# Reading an antibody interface on secondary thiamine-phosphate synthase

How does an antibody cover a hydrophobic patch with charged groups all around it? This site on bacterial secondary thiamine-phosphate synthase presents a proline and a valine on a helix, acidic and basic side chains close by, and a tryptophan in a loop. A binder has to shield the nonpolar surfaces from water without leaving polar groups buried and unpaired.

The target sequence is: MAHVEKLTIHTSGKKTYEITDKVQNIVARSGINTGVATVFIQHTSASLIIYENADPTARVDLENFFDKLVPENLPYFTHTYEGADDMPSHIRMVLTRTSETIPIVDGRLCLGTWQGIFVFEHRRCEHSRSIVVCVM

The starting antibody Fv is: VH: QVQLVQSGAEVKKPGSSVKVSCKASGYTFSLRLMHWVRQAPGQGLEWMGEIFAYYDEADYNQRFKGRVTITADESTSTAYMELSSLRSEDTAVYYCARDNPKKVRAFDIWGQGTLVTVSS VL: DIVMTQTPLSLSVTPGQPASISCRSSQSLVRDKGKSRLHWYLQKPGQSPQLLIYEASNRFSGVPDRFSGSGSGTDFTLKISRVEAEDVGVYYCMQNQNKPFTFGQGTKLEIK

Here is the predicted structure of the unmutated complex.
């Protein structure tokens, strides 16, 4: 039987937010020592990445890259009623991931030394982001 | 040259707050983590928390139960540590220390320390 | 929290003789066969701590080659091949594998 919990992550603008420890805590509560954790974000304007978590300048560079890659107000955008950052946020979500699957060994997420799980927020304002974690 | 210069010694009463400053020079302040570490008289070192000024992101040792607030002012290249609800056991030298980049995360540059004395 | 235990807590050494300080962690400081997240600091009398060794065995810039670090996992050693008067102070190990970051209780080195 799978163990399922929901996380709420509060975001305050376009940025990466590490959730590794929150997910590991759910794995610990599941009592599952060998298995798989699936992390799923229930949104279309924020996404998930597995990314380097040792030097925060790597996150700064990634965020600046995506601002250049998917700018606001491109002339061919027709989905504009929900703000200038809304269509770019959908594109950035499609270019990244909505789920991550991480093996569990000895009750711990089997992440490499420098790997963390991050919410990538693509909107400018404060949001509450719902993430479902399924451990089996 | 890279320097961290801290504010001067303070004498405080129990129940009050103290705010220690740490002014950085010689590097890009906002793009390096800053840590706070304290040392009670005759005791060892205790990590209090960290801040990444670019994101205004702080993380804390839970032992302090929300009594510590770490902030940064990019325009002055200054980090601050505020400790509230002071007790006599908070008497210590408080250090700021810069994080070494490139995944090592050791503290390569330290401030001179700020003595905070809590007494009635 | 990861508990860091240093031995001995005090050490008195004749100048020119070797010294050895041990640090043991309550949990492994290595993940996926990476570098050990164990660092050594020296606090000379009246001074702030200074970084000596990082990632168990790498000397920080300007540190004399008479200092060396070794170990992996849970057991670590700092060695001074020939103690000099300027080496007096308190030596601390620190782990940054998990928050909160924690230090050993310190080893005071004195000249005999």
């Amino acid at each position: 039987m799978a163990h399922v919990e929901k996380l709420t992550i509060h975001t305050s603008g376009k940025k990466t937010y590490e959730i590794t420890d929150k997910v590991q805590n759910i794995v610990a509560r599941s009592g599952i020592n060998t298995g798989v954790a699936t992390v799923f974000i229930q949104h279309t304007s924020a996404s998930l990445i597995i990314y380097e978590n040792a030097d925060p300048t790597a996150r700064v560079d990634l965020e600046n890259f995506f601002d250049k890659l998917v700018p606001e107000n491109l002339p061919y955008f027709t989905h504009t009623y929900e703000g200038a950052d809304d269509m770019p946020s959908h594109i950035r979500m499609v270019l990244t991931r909505t789920s991550e699957t991480i093996p569990i060994v000895d009750g711990r997420l089997c992440l490499g030394t420098w790997q963390g799980i991050f919410v990538f927020e693509h909107r400018r304002c404060e949001h509450s982001r719902s993430i479902v974690v399924c451990v089996m | 040259q890279v320097q961290l210069v801290q504010s001067g010694a303070e004498v405080k009463k129990p129940g009050s707050s103290v705010k220690v400053s740490c002014k950085a020079s010689g590097y890009t302040f906002s793009l390096r983590l800053m840590h706070w570490v304290r040392q009670a008289p005759g005791q060892g070192l205790e990590w209090m928390g960290e801040i990444f000024a670019y994101y205004d992101e702080a993380d804390y040792n839970q032992r302090f139960k929300g009594r510590v607030t770490i902030t940064a002012d990019e325009s002055t290249s200054t980090a601050y540590m505020e400790l509230s609800s002071l007790r006599s056991e908070d008497t210590a030298v408080y250090y700021c220390a810069r994080d070494n980049p490139k995944k090592v995360r050791a503290f390569d540059i330290w401030g001179q320390g700020t003595l905070v004395t809590v007494s009635s | 929290d990861i508990v860091m235990t240093q031995t001995p807590l005090s050490l008195s050494v004749t100048p020119g003789q070797p010294a050895s300080i041990s640090c043991r962690s309550s949990q492994s400081l290595v993940r996926d066969k990476g570098k050990s997240r164990l660092h050594w600091y020296l606090q000379k009398p009246g001074q702030s701590p200074q970084l000596l060794i990082y990632e168990a065995s790498n000397r920080f810039s300007g540190v004399p080659d008479r200092f060396s670090g070794s170990g992996s996992g849970t057991d670590f050693t700092l060695k001074i091949s020939r103690v000099e008067a300027e080496d007096v102070g308190v030596y601390y190990c620190m782990q940054n594998q998990n928050k909160p970051f924690t230090f050993g209780q310190g080893t005071k080195l004195e000249i005999k």

All structures and binding outcomes here are computer predictions, not measurements. Binder residues carry the label VH or VL and are numbered sequentially along each chain. Each trial mutates the best design so far, called the template.

At the start, VH L33, F52 and Y54 cover target P56 and V60 between them. VH Y55 lies against the same helix, and VH E57 forms salt bridges with target K15 and R59. VH R105 rests on target A54, and VL R37 on target W114.

## 1. VH Y55N

You need a binder at least as good as the template, so does VH Y55N clear that bar? No, it is predicted to fall far short.

In CDR-H2, the tyrosine lies against target K15, R59, V60 and E63, hydrogen bonding to E63 and the backbone of V60. Asparagine is probably too short to do both jobs, although the variant has no reliable modelled pose in which to check.

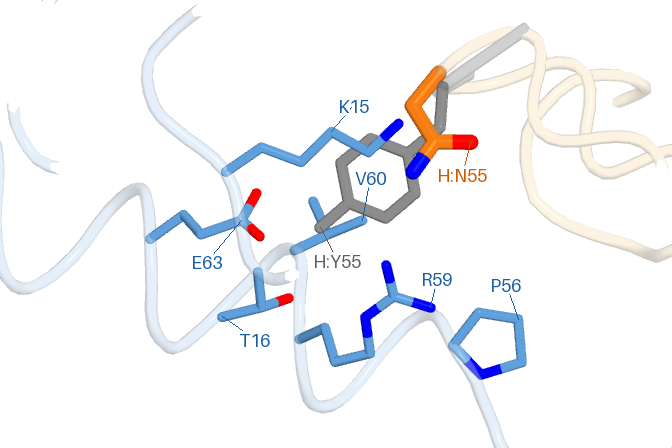
VH Y55N is laid onto the template's pose near target K15, R59, V60 and E63, with the old side chain gray, the new one orange and target residues blue. These views use one predicted model apiece and draw its polar contacts as dashes; the text follows the consensus of the predictions, so the two can differ.

## 2. VH F52W/VL R37K

Is binding better after VH F52W/VL R37K, or not? It is not: predicted binding is much worse.

VH F52 in CDR-H2 covers target P56 and V60, while VL R37 in CDR-L1 meets target W114. The variant cannot be placed with confidence. A bulkier ring may crowd the helix, but either mutation could be responsible.

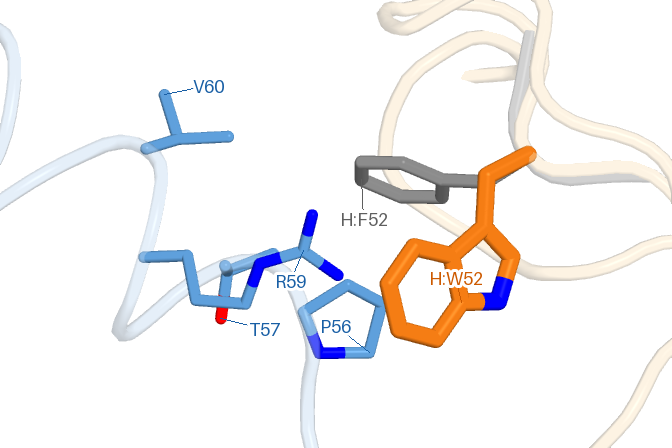
VH F52W is laid onto the template's pose beside target P56, T57, R59 and V60.

## 3. VH F52E

If your budget covers only variants that improve binding, does VH F52E qualify? It doesn't, as computed binding drops sharply.

No dependable pose emerges. Glutamate puts a charge where the ring meets target P56 and V60, and these nonpolar residues probably cannot repay the cost of stripping water from it.

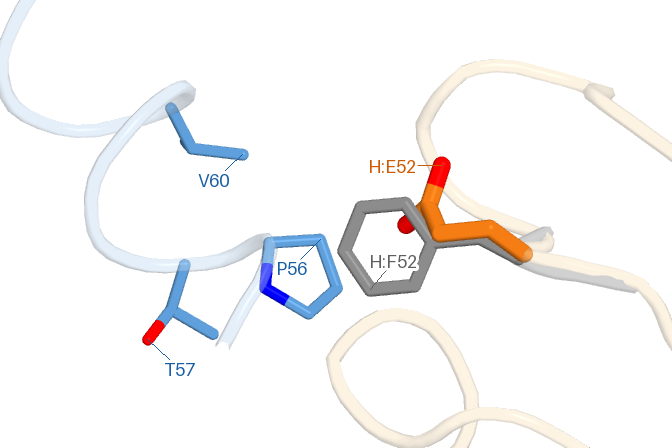
VH F52E is overlaid on the template's pose next to target P56, T57 and V60.

## 4. VH Y54W/Y55N

Would you expect VH Y54W/Y55N to help this binder engage the target? No, it is expected to hinder engagement severely.

Both CDR-H2 tyrosines touch target V60 in the template, and the variant's placement is uncertain. VH Y55N alone causes a large predicted loss, so we learn only that tryptophan next door does not rescue it.

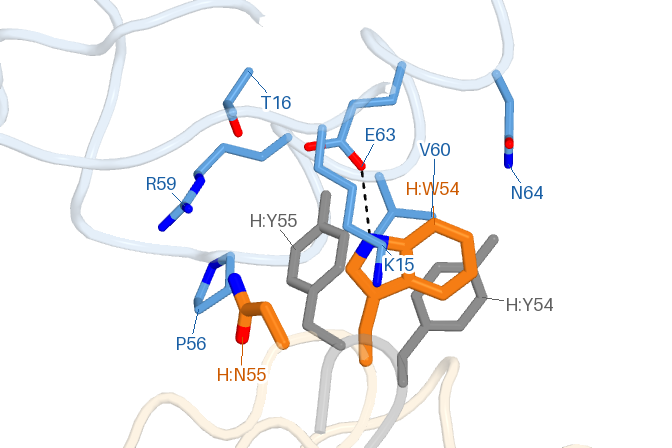
VH Y54W/Y55N is shown with target K15, R59, V60, E63 and N64.

## 5. VL K35R

How would you characterise the impact of VL K35R on the bound state? Its modelled stability is essentially unaltered.

Neither side chain at this CDR-L1 position keeps a lasting contact with the target, and both are positive, which may explain the indifference. The starting design remains the template.

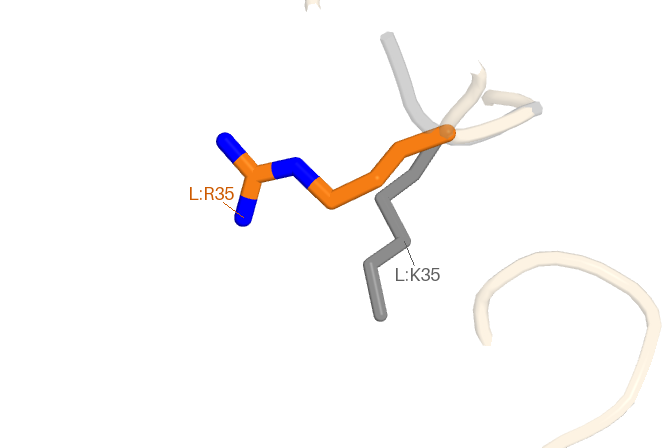
VL K35R is shown with the old binder laid onto the new pose and no target residue near enough to draw.

## 6. VH P101T/VL R37Q

Could you check whether VH P101T/VL R37Q gives the target a stronger partner than the template? Yes, the prediction is a stronger partner.

In CDR-H3, VH P101 only grazes target D55, and threonine grazes both D55 and T57. VL Q37 keeps the arginine's contact with target W114. Elsewhere, VH L31 now rests on target V60, and the backbone of VL Q97 hydrogen bonds to target W114.

These gains suggest that the loops settle differently, though neither mutation can take sole credit. Both enter the template.

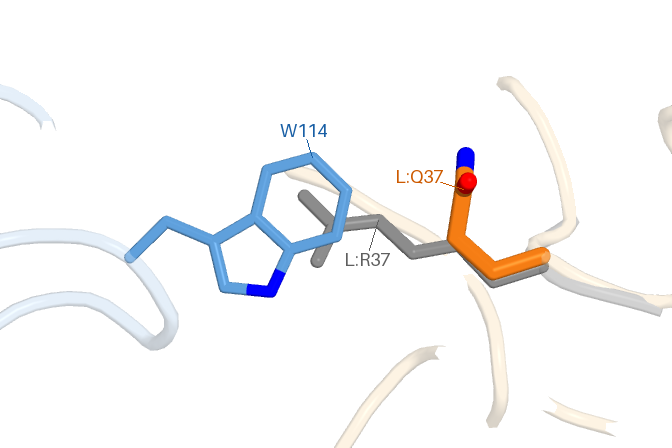
VL R37Q is shown beside target W114, with the old binder laid onto the new pose.

## 7. VH L31Y/VL Q97S

Does VH L31Y/VL Q97S at least match the template? No, its predicted binding falls short.

In CDR-H1, VH L31 sits against target V60, whereas tyrosine only brushes T57 and V60. In CDR-L3, serine loses both the contact of VL Q97 with target T113 and its backbone hydrogen bond to W114. Either loss could matter, and neither mutation is kept.

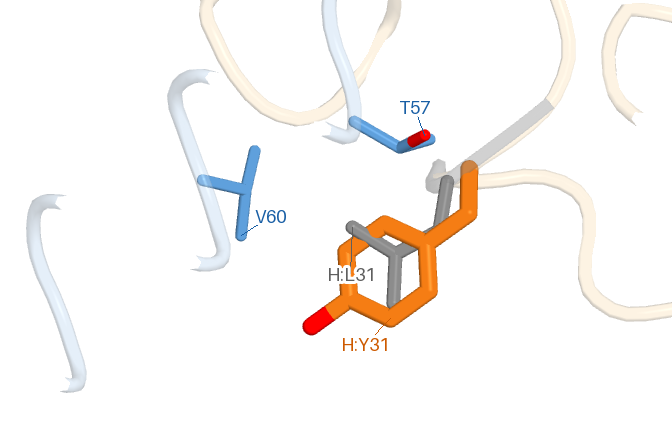
VH L31Y is shown near target T57 and V60.

## 8. VH L33H

Is binding any better after VH L33H? No, it is computed to be far worse.

This CDR-H1 leucine lies on target P56, and the variant finds no convincing pose. Histidine's polar ring is probably a poor partner for the hydrocarbon face of a proline, so the template keeps leucine.

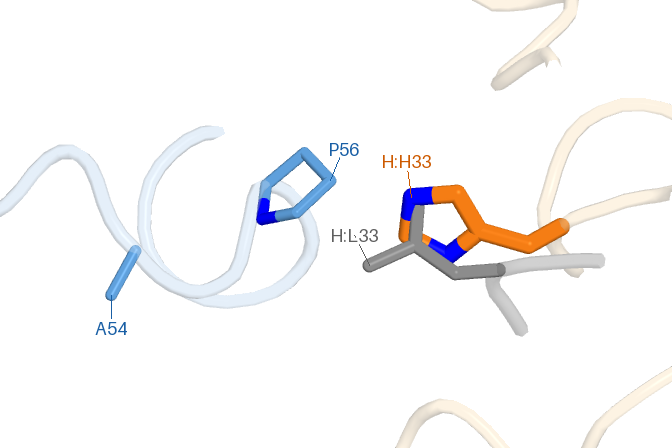
VH L33H is shown beside target A54 and P56.

## 9. VH K102G

With funds only for improvements, would VH K102G qualify? It qualifies, since predicted binding goes up.

The CDR-H3 lysine has no persistent target contact, but glycine's backbone hydrogen bonds to target D55. Neighbouring VH T101 also settles against target P56 and T57. Removing the side chain plausibly gives the loop the room or flexibility to approach the helix. The mutation joins the template.

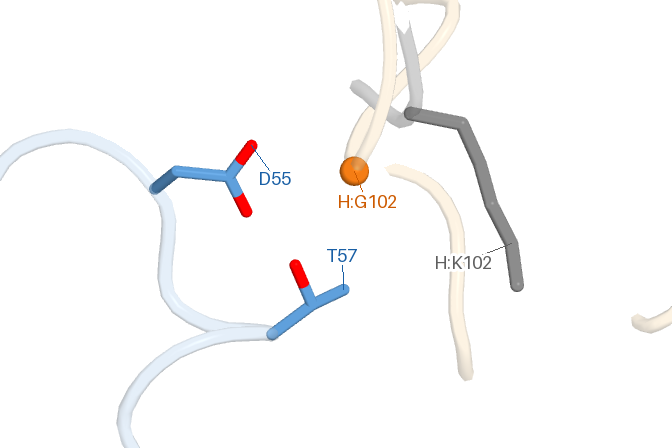
VH K102G is shown with target D55 and T57.

## 10. VL R31Y/K35R/Q97R

Should VL R31Y/K35R/Q97R help the binder engage? No, modelled engagement seems unaffected.

VL R31 in CDR-L1 touches target W114, and tyrosine adds T113. VL R97 trades packing against target T113 for a hydrogen bond to it and keeps the backbone bond to W114. VL position 35 still makes no regular contact. The new contacts bring no evident net gain, and the template stands.

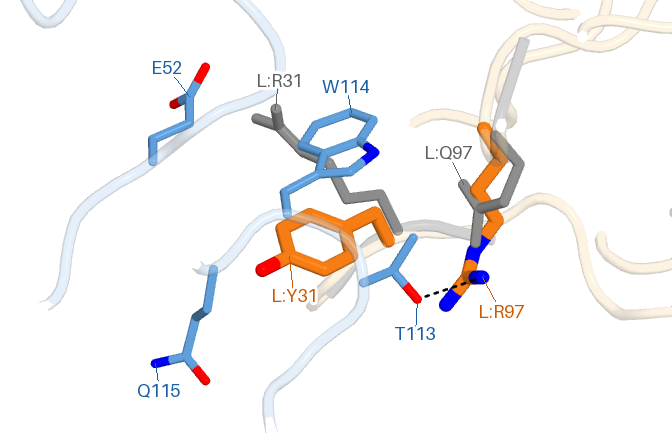
VL R31Y/Q97R is shown with target E52, T113, W114 and Q115.

## 11. VH G102S

What does VH G102S do to the bound state? It is predicted to destabilise it.

The backbone hydrogen bond to target D55 disappears, as does the packing of VH T101 against target P56 and T57. Serine and lysine both fare worse than glycine, suggesting that even a small side chain disturbs this loop's fit. Glycine stays.

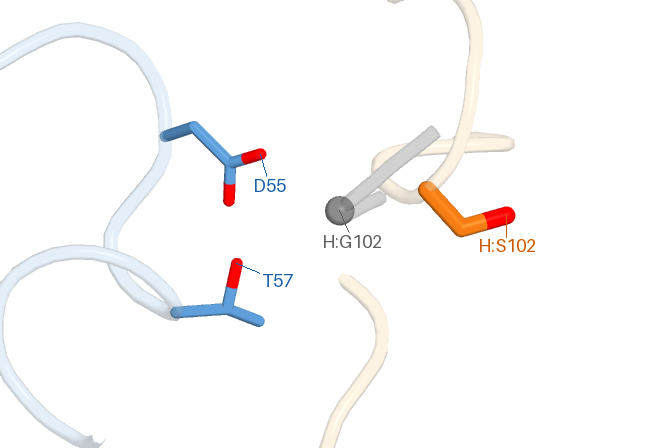
VH G102S is shown near target D55 and T57.

## 12. VH Y54F

Does VH Y54F offer the target a stronger partner? No, it offers a roughly equivalent one in the prediction.

Either ring rests on target V60, so the hydroxyl appears to contribute little here. The template retains tyrosine.

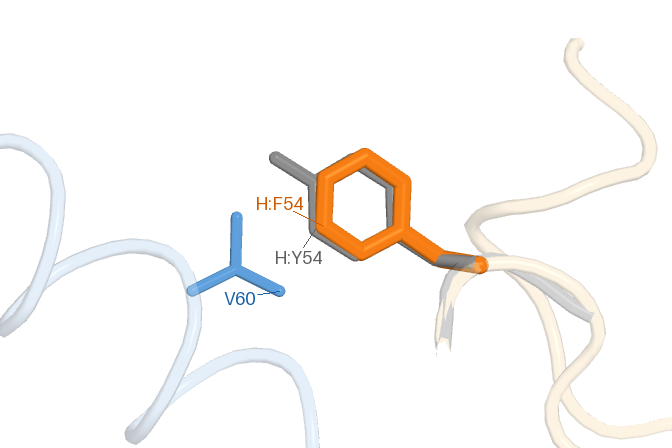
VH Y54F is shown beside target V60.

## 13. VH L33F/VH F52Q/VL R31F

Does VH L33F/VH F52Q/VL R31F reach the bar the template sets? No, its computed binding misses by a wide margin.

VH F33 still meets target P56, and VL F31 adds target T113 to W114. VH Q52 keeps target P56 but gives up T57 and V60.

The pose also shifts. VH E57 loses its salt bridge to target K15, and VH T101 no longer packs against target P56 and T57. VH E57 gains a hydrogen bond to the backbone of target E18 but sits near that residue's negative charge, while VH D59 approaches target D21. Lost packing and charge repulsion probably both hurt, though no single mutation can be blamed.

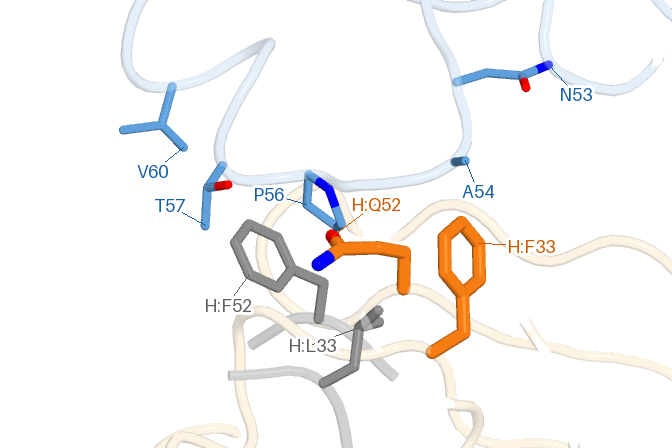
VH L33F/F52Q is shown with target A54, P56, T57 and V60.

## 14. VH V104I/VL R31Y/VL Q97I

Is binding better after VH V104I/VL R31Y/VL Q97I, or not? Better, yes, according to the prediction, and all three are carried forward.

VL Y31 spreads across target G112, T113 and W114, where arginine reaches only W114. VL I97 keeps the contact with target T113 and the backbone bond to W114, and now also leans on that tryptophan. In CDR-H3, neither residue at VH position 104 holds a target contact.

Fuller nonpolar coverage of the target loop is a plausible cause. However, VL R31Y also appears in the neutral tenth trial, and none of these mutations is tested alone.

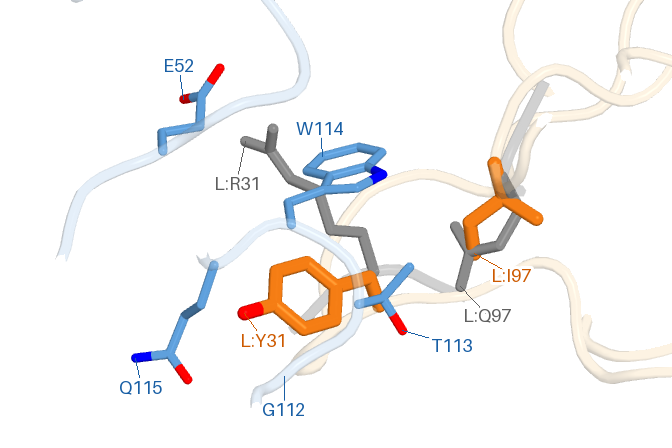
VL R31Y/Q97I is shown with target G112, T113, W114 and Q115.

## What this target asks of a binder

The best design comes from trial 14 and is predicted to bind far better than the start, with a confidently modelled interface. It carries VH P101T/K102G/V104I and VL R31Y/R37Q/Q97I.

Its sequence is: VH: QVQLVQSGAEVKKPGSSVKVSCKASGYTFSLRLMHWVRQAPGQGLEWMGEIFAYYDEADYNQRFKGRVTITADESTSTAYMELSSLRSEDTAVYYCARDNTGKIRAFDIWGQGTLVTVSS VL: DIVMTQTPLSLSVTPGQPASISCRSSQSLVYDKGKSQLHWYLQKPGQSPQLLIYEASNRFSGVPDRFSGSGSGTDFTLKISRVEAEDVGVYYCMQNINKPFTFGQGTKLEIK

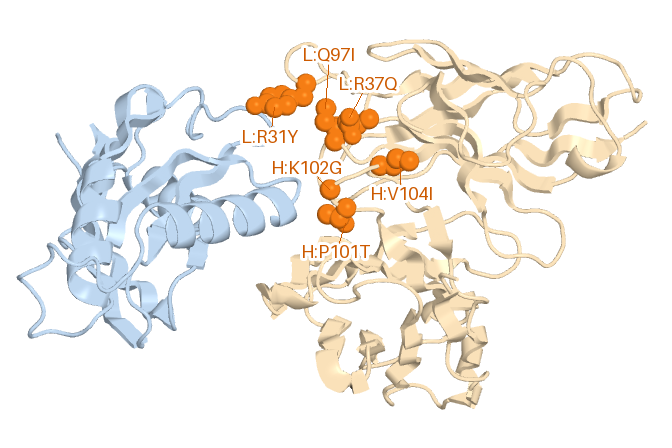
The final complex shows the target in pale blue, the binder in pale orange and the side chains that differ from the start as orange spheres.

Over target P56 and V60, the predictions favor nonpolar side chains: leucines at VH 31 and 33, phenylalanine at VH 52, and tyrosine or phenylalanine at VH 54. At the charged border, they favor VH Y55, which combines packing with hydrogen bonds, and retain acidic VH E57 facing target K15 and R59.

In CDR-H3, they favor glycine at VH 102, with VH T101 against the helix and VH R105 forming a salt bridge to target D55. Around target W114, the favored combination is aromatic VL Y31, neutral VL Q37 and hydrophobic VL I97.

They argue against a polar ring at VH 33, an acid at VH 52, shortening VH Y55 to asparagine, and adding a side chain at VH 102.